# A nanobody against an ester cyclase

How does a small binder hold a surface that offers positive charge, negative charge, hydrophobic side chains and exposed backbone all together? Burying a polar group costs it its water, so the binder must supply a partner in return while fitting the shapes around it. That is the problem at this site on an ester cyclase from Actinomycetota. The structures and binding outcomes that follow all come from prediction, and none is measured.

The target sequence: MADPQTEETRRIVKRFTLDCENDFPLTDPSDESWKDRLWELFEELVHPDIVLHGIPGLTRGYRPWYERFVSVGQNFPDGLTTIDVLTAEGDKATMVWTWEGTHIREVMGAPPTGKRVRVQAVMVQRVEKGKIVEHWVGFDSMRWLEQLGLVGDDLSAIGTGHAVSPPSR

The starting nanobody: EVQLVESGGGLVQAGGSLGLSCSASGLTFSLAIMGWYRQAPGKQREFVARIYKSGSTLYADTVKGRFTISRDNAKNTVYLQMNSLKPEDTAVYYCSSVTEDRPLYWGQGTLVTVSS

Predicted starting complex, target first:
Amino acid sequence: MADPQTEETRRIVKRFTLDCENDFPLTDPSDESWKDRLWELFEELVHPDIVLHGIPGLTRGYRPWYERFVSVGQNFPDGLTTIDVLTAEGDKATMVWTWEGTHIREVMGAPPTGKRVRVQAVMVQRVEKGKIVEHWVGFDSMRWLEQLGLVGDDLSAIGTGHAVSPPSR
Amino acid sequence: EVQLVESGGGLVQAGGSLGLSCSASGLTFSLAIMGWYRQAPGKQREFVARIYKSGSTLYADTVKGRFTISRDNAKNTVYLQMNSLKPEDTAVYYCSSVTEDRPLYWGQGTLVTVSS
């Protein structure tokens, strides 16, 4: 028997993941209509004061989170998210997803490598009154940075402009 | 289960054209994101083109203006029309699909060889 709250939570989280991650192609660099469609989805599915966990430099608010999605879409126009696992109970859903794209632009100071980047993450989202109000993500940051060429065998990051863990000396 | 079967590959001279097709089964085609990737010998598989369930399309910069992706939902088929072919387009071309509940699937590929 399906619990109505659980099914609503599942529906919202799935729709956010698939529609906000996958349904806005960049066929023309001057065409910004995809940003408007993405914003409409954020306004529909995300609470303005959403609490965010596990995203470096970002802890609250749907506008800065939306801007992160825009940045990813601009830098990885062939990006694609697939759902590996989705479970839901009550007001929470848990998802394992895989994202991949081609590294064709400078990202976080890393010059483009032309290589496929593939990363997996686990996330939990909490839904209230039809909107996502809280988001947790465990993202494989080391694999991400390694594929961008930002992390080698030495994890002691030095200097400024950190896109990685704080440096150690 | 999900099956993607490519056809239309072959040998073609530079400047020529070739049409690929991919028949899909075991999925709800009208809800799938369909695409084409290619892999040249010794290289990583690279994105070529994608067509979303809405009909919107996306192309790699290297093929934009020369290749056209299309879909026929009634026939569960996605197509790739390749014009103005170059030797660097030589590769095995793979059909791909993504649906809501399934991971990314690949066909077995069809070889396209472009001779100078």

Residues are numbered sequentially along each chain, not by an antibody scheme. Each mutant is built from the running best and compared with it.

## CDR3 and its neighbours

In the starting binder, I33 of CDR1 rests against the target's N22. In CDR3, D101 forms a salt bridge with target K14, and R102 has no steady partner. What happens to predicted affinity when I33V/D101E/R102G is introduced?

It rises sharply, and this mutant becomes the running best. V33 only grazes target N22 and L80, E101 lies against K14 and L86, and G102 makes a backbone-to-backbone hydrogen bond with target I83. Glycine's flexibility may let the loop meet that strand, and glutamate reaches farther than aspartate, but the credit cannot be divided among the replacements.

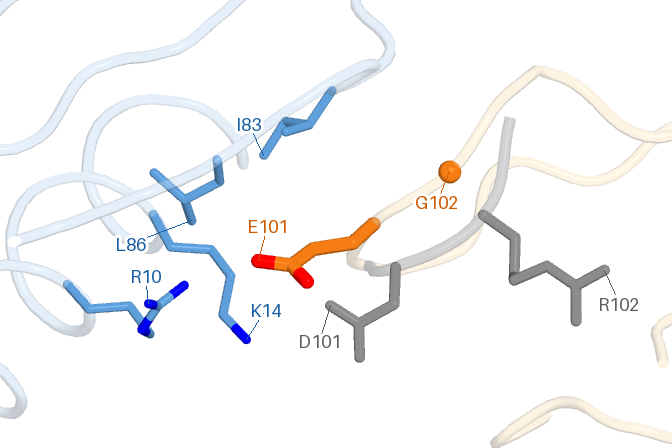
D101E and R102G beside target R10, K14, I83 and L86, with old side chains gray, new ones orange and target residues blue. These views use one predicted model apiece and draw its polar contacts as dashes; the description keeps to bonds found in a majority of the models.

The binder's E100, in CDR3, now pairs with target K14 and leans on L18, both in a helix. Is E100Y predicted to bind tighter, looser or the same?

Much looser, with no dependable pose. Tyrosine could in principle cover a leucine, but it is bulky and lacks the charge that complements the lysine, which probably matters more here.

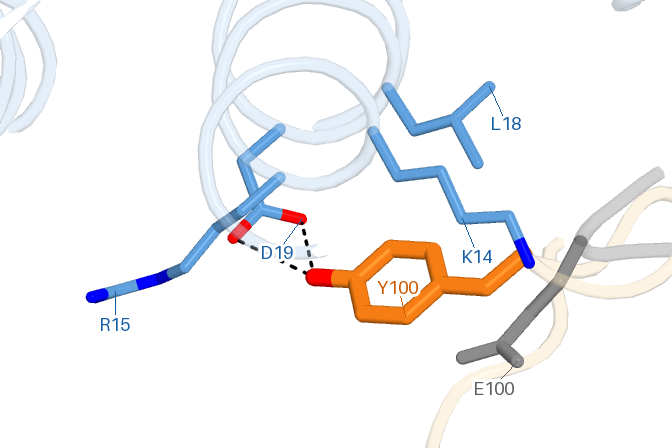
E100Y with target K14, R15, L18 and D19.

Y52, in CDR2, sits against the target's loop at N22 and P25. Take it together with binder E100, on target K14 and L18, and E101, on K14 and L86. Does Y52Q/E100D/E101F make the modelled binder stick better?

No, it makes binding far worse, and the complex cannot be placed with confidence. A ring leaves the proline, one acid shortens and another disappears. Any of these could be responsible.

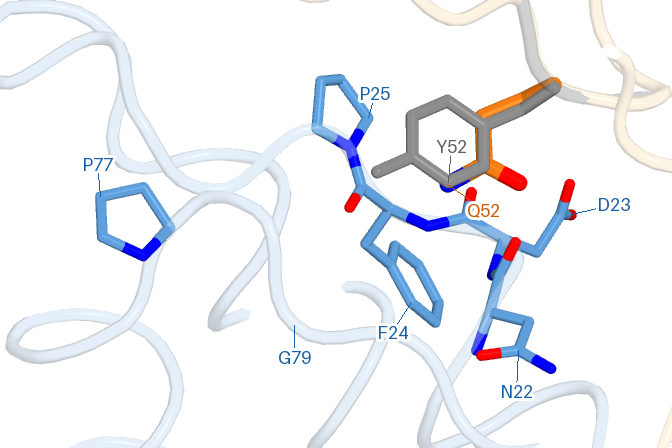
Y52Q, laid onto the earlier pose, near target N22, D23, F24 and P25.

Y52Q/E100R/G102S alters the same tyrosine, the acid paired with target K14, and the glycine bonded to target I83. What does it do to predicted binding?

It weakens it greatly, leaving no reliable arrangement. Arginine would put a positive charge beside the lysine, and serine may restrict the backbone at 102, though neither effect is isolated.

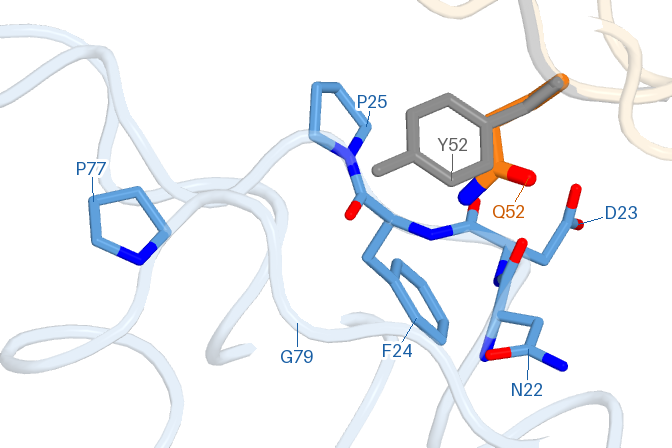
Y52Q in this mutant, laid onto the earlier pose, with target N22, D23, P25 and P77.

## CDR2 and the target's loops

R50, in CDR2, hydrogen-bonds to the backbone of target D78 and G79 and lies against L80. In CDR3, E100 holds target K14 and L18, while P103 just brushes T82. Where does computed affinity go with R50P/E100D/P103S?

It falls. P50 and S103 find no steady partners, and D100 loses the salt bridge and only skims target L18. Binder E101 trades its packing on K14 and L86 for a salt bridge to K14, and Y52 gains target L26. These adjustments apparently do not make up for what is lost.

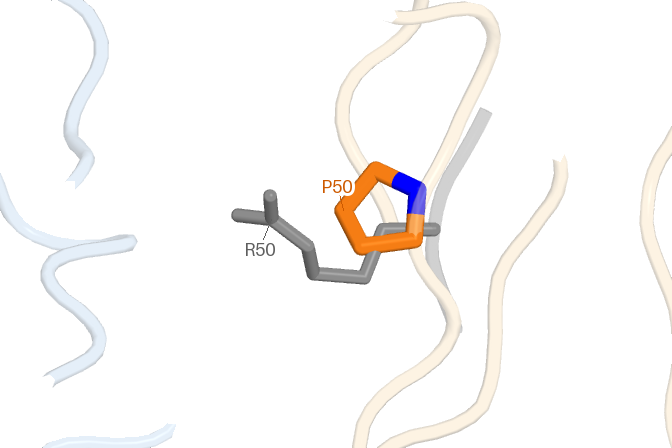
R50P, with the old binder laid onto the new pose and no target residue near enough to draw.

K53, also in CDR2, forms a salt bridge with target D19 and touches D23. What is your verdict on K53R: tighter, looser or the same?

Tighter, by prediction, and it becomes the running best. R53 forms salt bridges with both aspartates, and binder L58 gains contact with target P25. Arginine spreads its charge over a broad guanidinium group, which probably spans neighbouring acids better than lysine's compact tip.

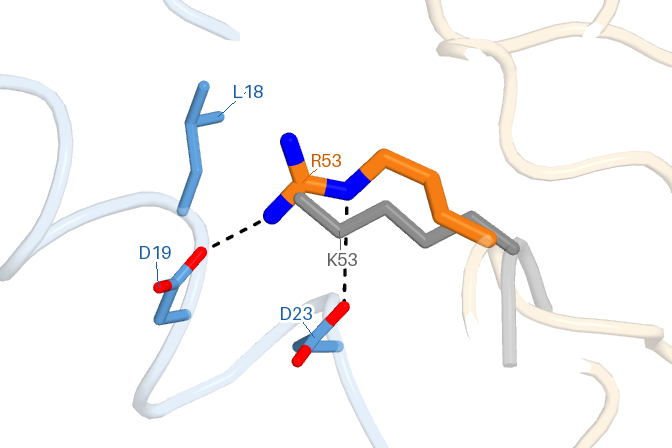
K53R with target L18, D19 and D23.

Now consider the reverse exchange at R50, whose hydrogen bonds go to the target backbone at D78 and G79. Does R50K improve predicted binding?

No, it is far worse, and no convincing pose emerges. The charge is conserved, so charge alone seems insufficient. Arginine's reach and its flat array of hydrogen-bond donors probably suit these backbone carbonyls.

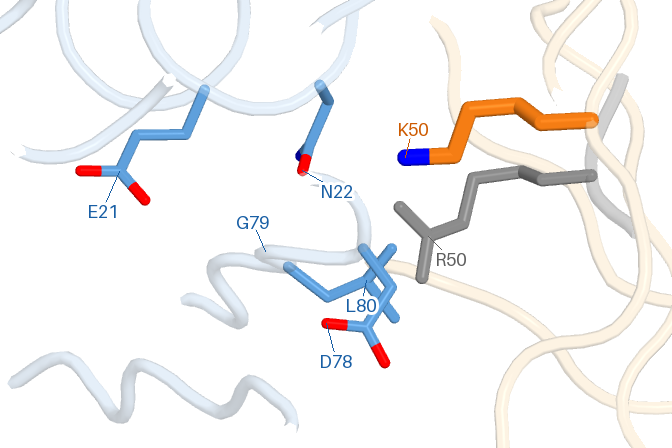
R50K with target N22, D78, G79 and L80.

In the running best, Y52 covers the target's loop from N22 to P25, R50 holds the loop at D78 and G79, and E100 pairs with target K14. What does R50G/Y52F/E100A do to modelled binding?

It weakens it severely, and the binder has no assured placement. Two charged side chains are stripped away together, so we cannot tell whether phenylalanine alone would serve at 52.

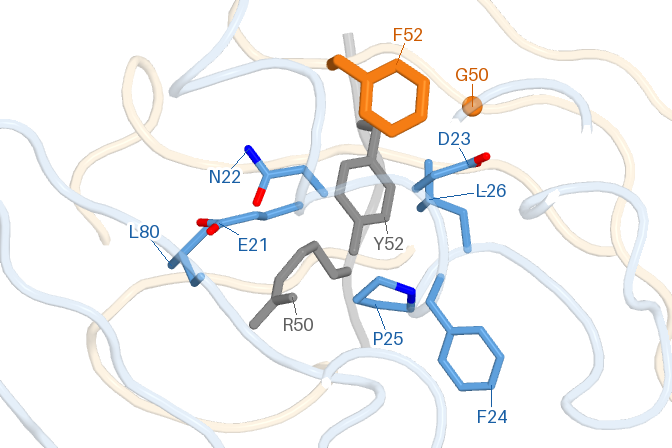
Y52F and R50G with target N22, D23, F24, P25 and L80.

## The strand face and the charged contacts

L104, in CDR3, lightly touches the target's strands at L80, T82 and E100, a different residue from the binder's own E100. What happens to expected affinity with L104Y?

It drops steeply, with no trustworthy pose. Such light contacts do not explain so large a loss. Perhaps the long tyrosine side chain has too little room.

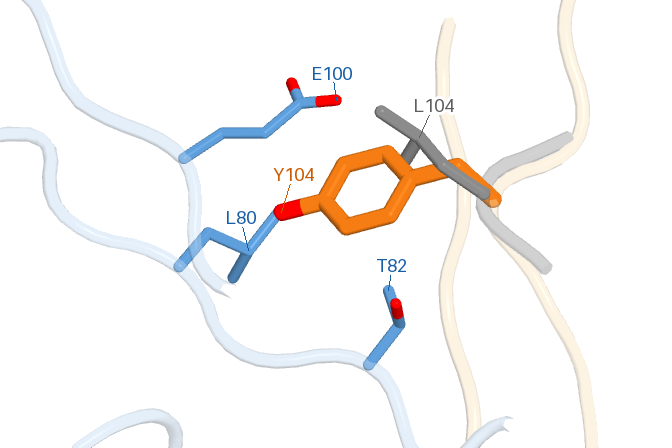
L104Y, laid onto the earlier pose, facing target L80, T82 and E100.

Besides its hydrogen bonds, binder R50 presses against target D78 and L80. Should R50I be computed as tighter, looser or unchanged?

Far looser, and the docking becomes uncertain. Isoleucine might suit the leucine, but its side chain offers nothing to backbone carbonyls. As with lysine, the likely loss is arginine's particular hydrogen bonding.

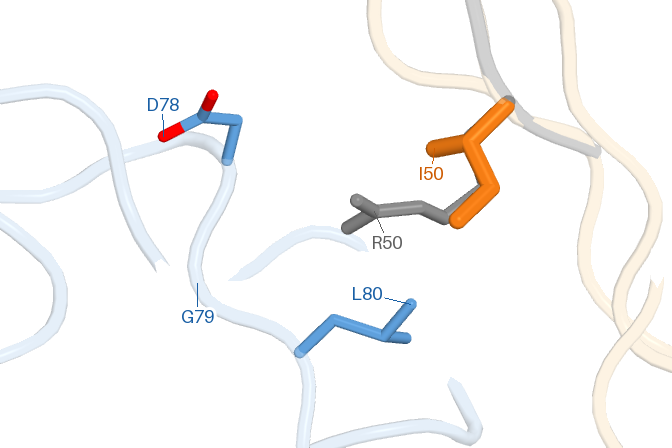
R50I, laid onto the earlier pose, with target D78, G79 and L80.

R50Y/Y52I/E101N changes that arginine, the tyrosine lying along target N22 to P25, and the glutamate resting on target K14 and L86. Is this binder predicted to stick better?

No, much worse, with no credible pose. The loss of R50 could be enough, judging from the single replacements there, so we learn little about the other two positions.

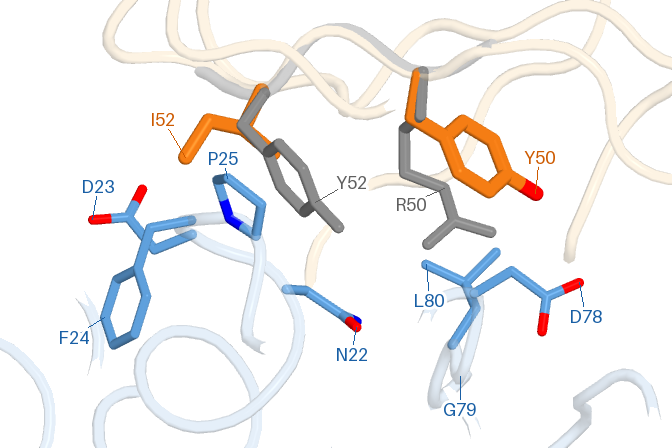
R50Y and Y52I, laid onto the earlier pose, with target N22, P25, D78, G79 and L80.

Binder R53 bridges target D19 and D23. What does R53Y do to predicted binding?

It weakens it greatly, and no firm pose remains. Tyrosine can donate a hydrogen bond but cannot balance the acids' charge. With lysine serviceable and arginine better, this position appears to want a cation.

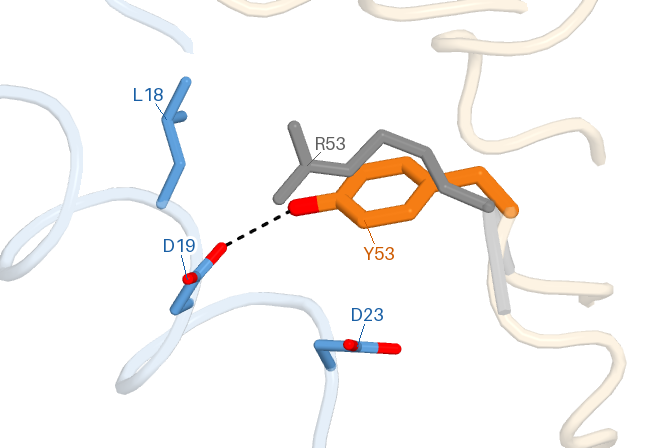
R53Y with target L18, D19 and D23.

Return to binder L104 and its glancing contacts with target L80, T82 and E100. What happens to computed affinity when L104H is introduced?

It rises, and this mutant takes over as the running best. H104 hydrogen-bonds to the target's E100, although binder L58 loses its contact with P25. Histidine offers a donor that leucine lacks on a smaller frame than tyrosine, which may explain why the two rings fare so differently.

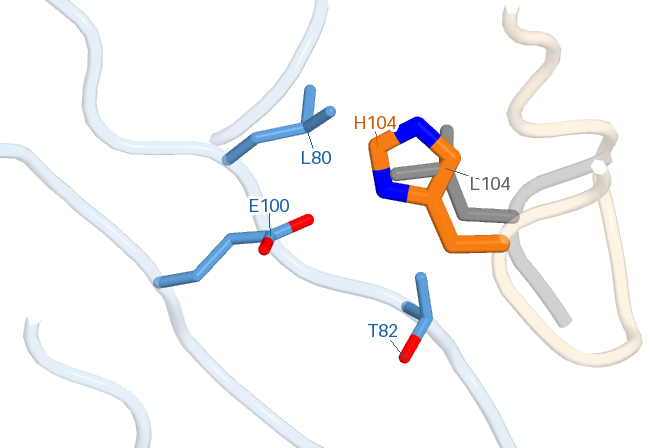
L104H with target L80, T82 and E100.

## Around the target's P25 and L80

T57, in CDR2, makes only a passing contact with target P25. Would you predict tighter, looser or the same binding for T57K?

About the same, so the running best stays. K57 brushes the proline just as lightly. The side chain probably faces mostly solvent, where extra length and charge matter little.

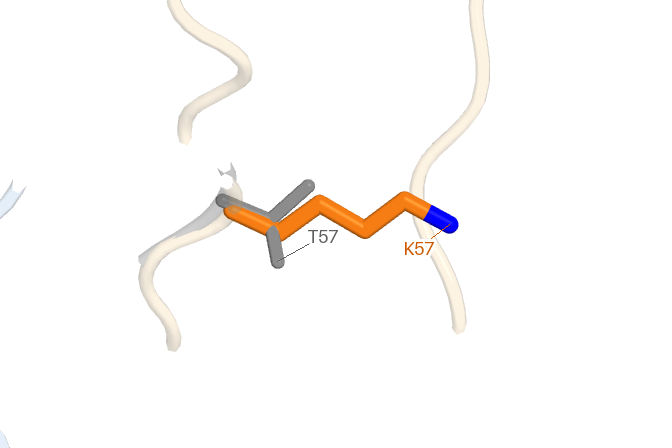
T57K, with no target residue near enough to draw.

Binder R50 still grips the target backbone at D78 and G79, P103 skims target T82 and D84, and H104 bonds to target E100. Does R50F/P103H/H104Y help modelled binding?

No, it is far worse, and the pose is unresolved. Phenylalanine cannot supply arginine's hydrogen bonds, and tyrosine at 104 has already fared badly alone. The effect of P103H stays hidden.

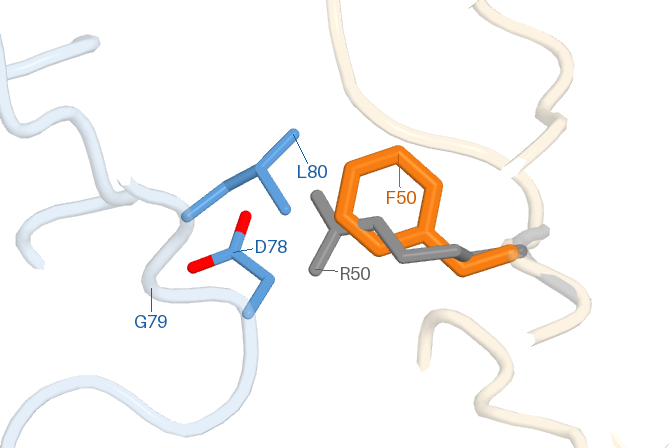
R50F, laid onto the earlier pose, with target D78, G79 and L80.

S56, in CDR2, sits against target P25. What does S56L do to expected binding?

It weakens it sharply, with no dependable complex. Leucine against proline sounds like a reasonable hydrophobic match, but serine may already fill the space available. A change in the binder loop's shape is also possible.

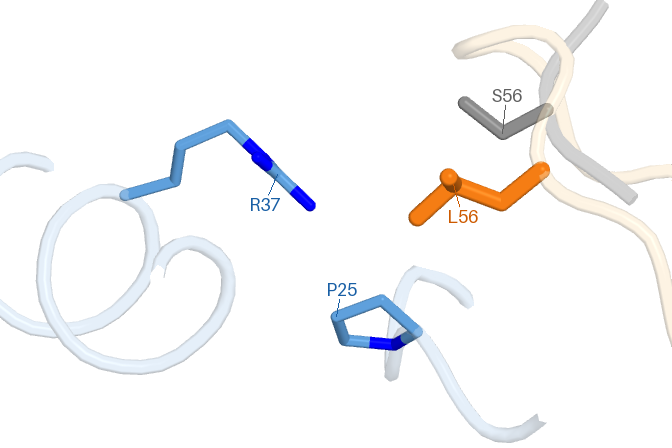
S56L with target P25 and R37.

Binder V33 grazes target N22 and L80, Y52 lines the loop from N22 to P25, and V98, in CDR3, rests on target L80 and T82. How does predicted affinity respond to V33S/Y52L/V98Y?

It falls a long way, and the binder has no convincing position. Tyrosine at 98 may crowd the strand, and leucine at 52 lacks a flat face for the loop, but these remain untested separately.

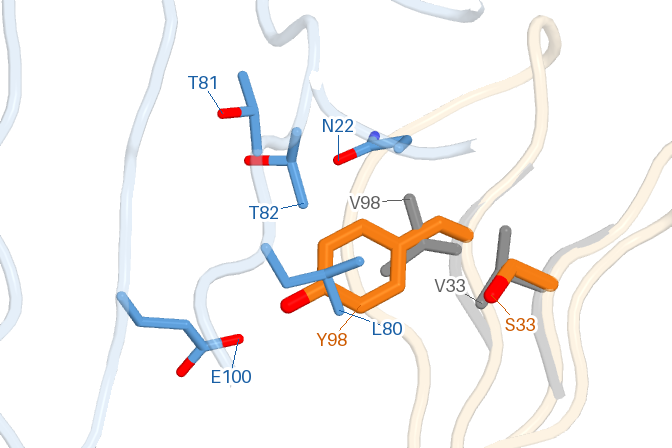
V98Y and V33S, laid onto the earlier pose, with target N22, L80, T82 and E100.

Y52N/S56G/P103R replaces both the binder's tyrosine and its serine that meet target P25, along with the proline that skims target T82 and D84. Is the prediction tighter, looser or the same?

Much looser. N52 keeps only target D23, G56 has no steady contact, and R103 brushes I83 and D84. Binder L58 picks up target P77 and H104 picks up T82, but binder E100 loses K14 and L18 entirely. Thinner packing on the loop and a shifted CDR3 may both contribute.

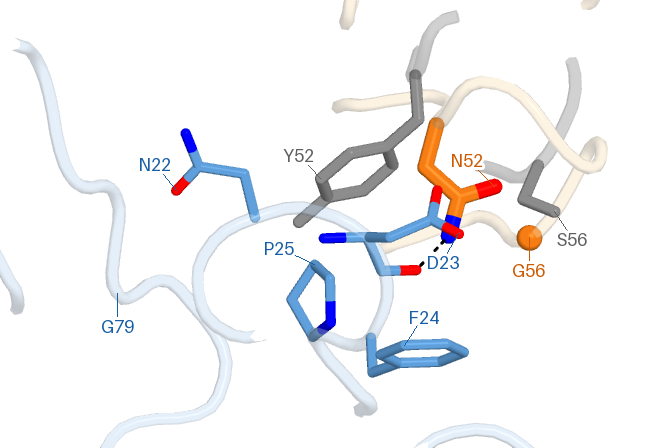
Y52N and S56G with target N22, D23, F24 and P25.

## The interface as a whole

The best design overall carries I33V/K53R/D101E/R102G/L104H. It is predicted to bind far better than the start, although its modelled interface is only moderately certain.

Its sequence: EVQLVESGGGLVQAGGSLGLSCSASGLTFSLAVMGWYRQAPGKQREFVARIYRSGSTLYADTVKGRFTISRDNAKNTVYLQMNSLKPEDTAVYYCSSVTEEGPHYWGQGTLVTVSS

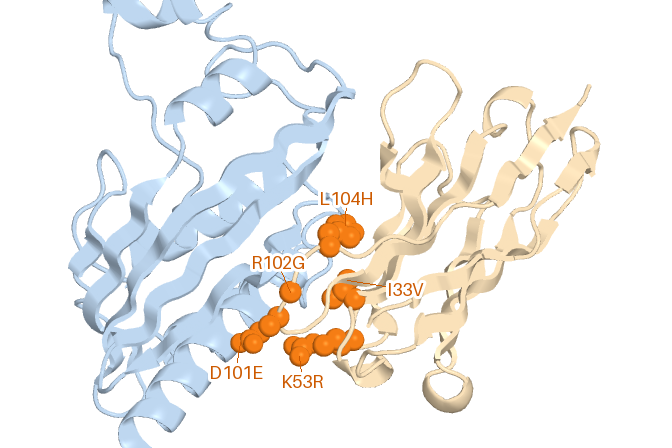
The final complex, with the target pale blue, the binder pale orange and side chains that differ from the start as orange spheres.

So what does this target want? In CDR2, the predictions favor arginine at 50 for the target backbone at D78 and G79, and arginine at 53 for D19 and D23. They keep a small serine at 56 and tyrosine at 52 along target N22 to P25, though that tyrosine is never replaced alone. Position 57 tolerates lysine.

In CDR3, they favor glutamates at 100 and 101, both paired with target K14 in the final model, where E101 also reaches R10. Valine at 98 covers target L80 and T82, glycine at 102 meets the backbone of I83, and histidine at 104 bonds to the target's E100. The support for 98, 101 and 102 comes only from combined replacements. Framework Q44 and F47 add contacts with target K115, R116 and D78, and CDR2's L58 meets T27 and D78.

The predictions argue against replacing R50, even with lysine, against trading the charge at 53 or 100 for tyrosine, and against leucine at 56 or tyrosine at 104. They favor polar partners of the right reach and shape over added bulk.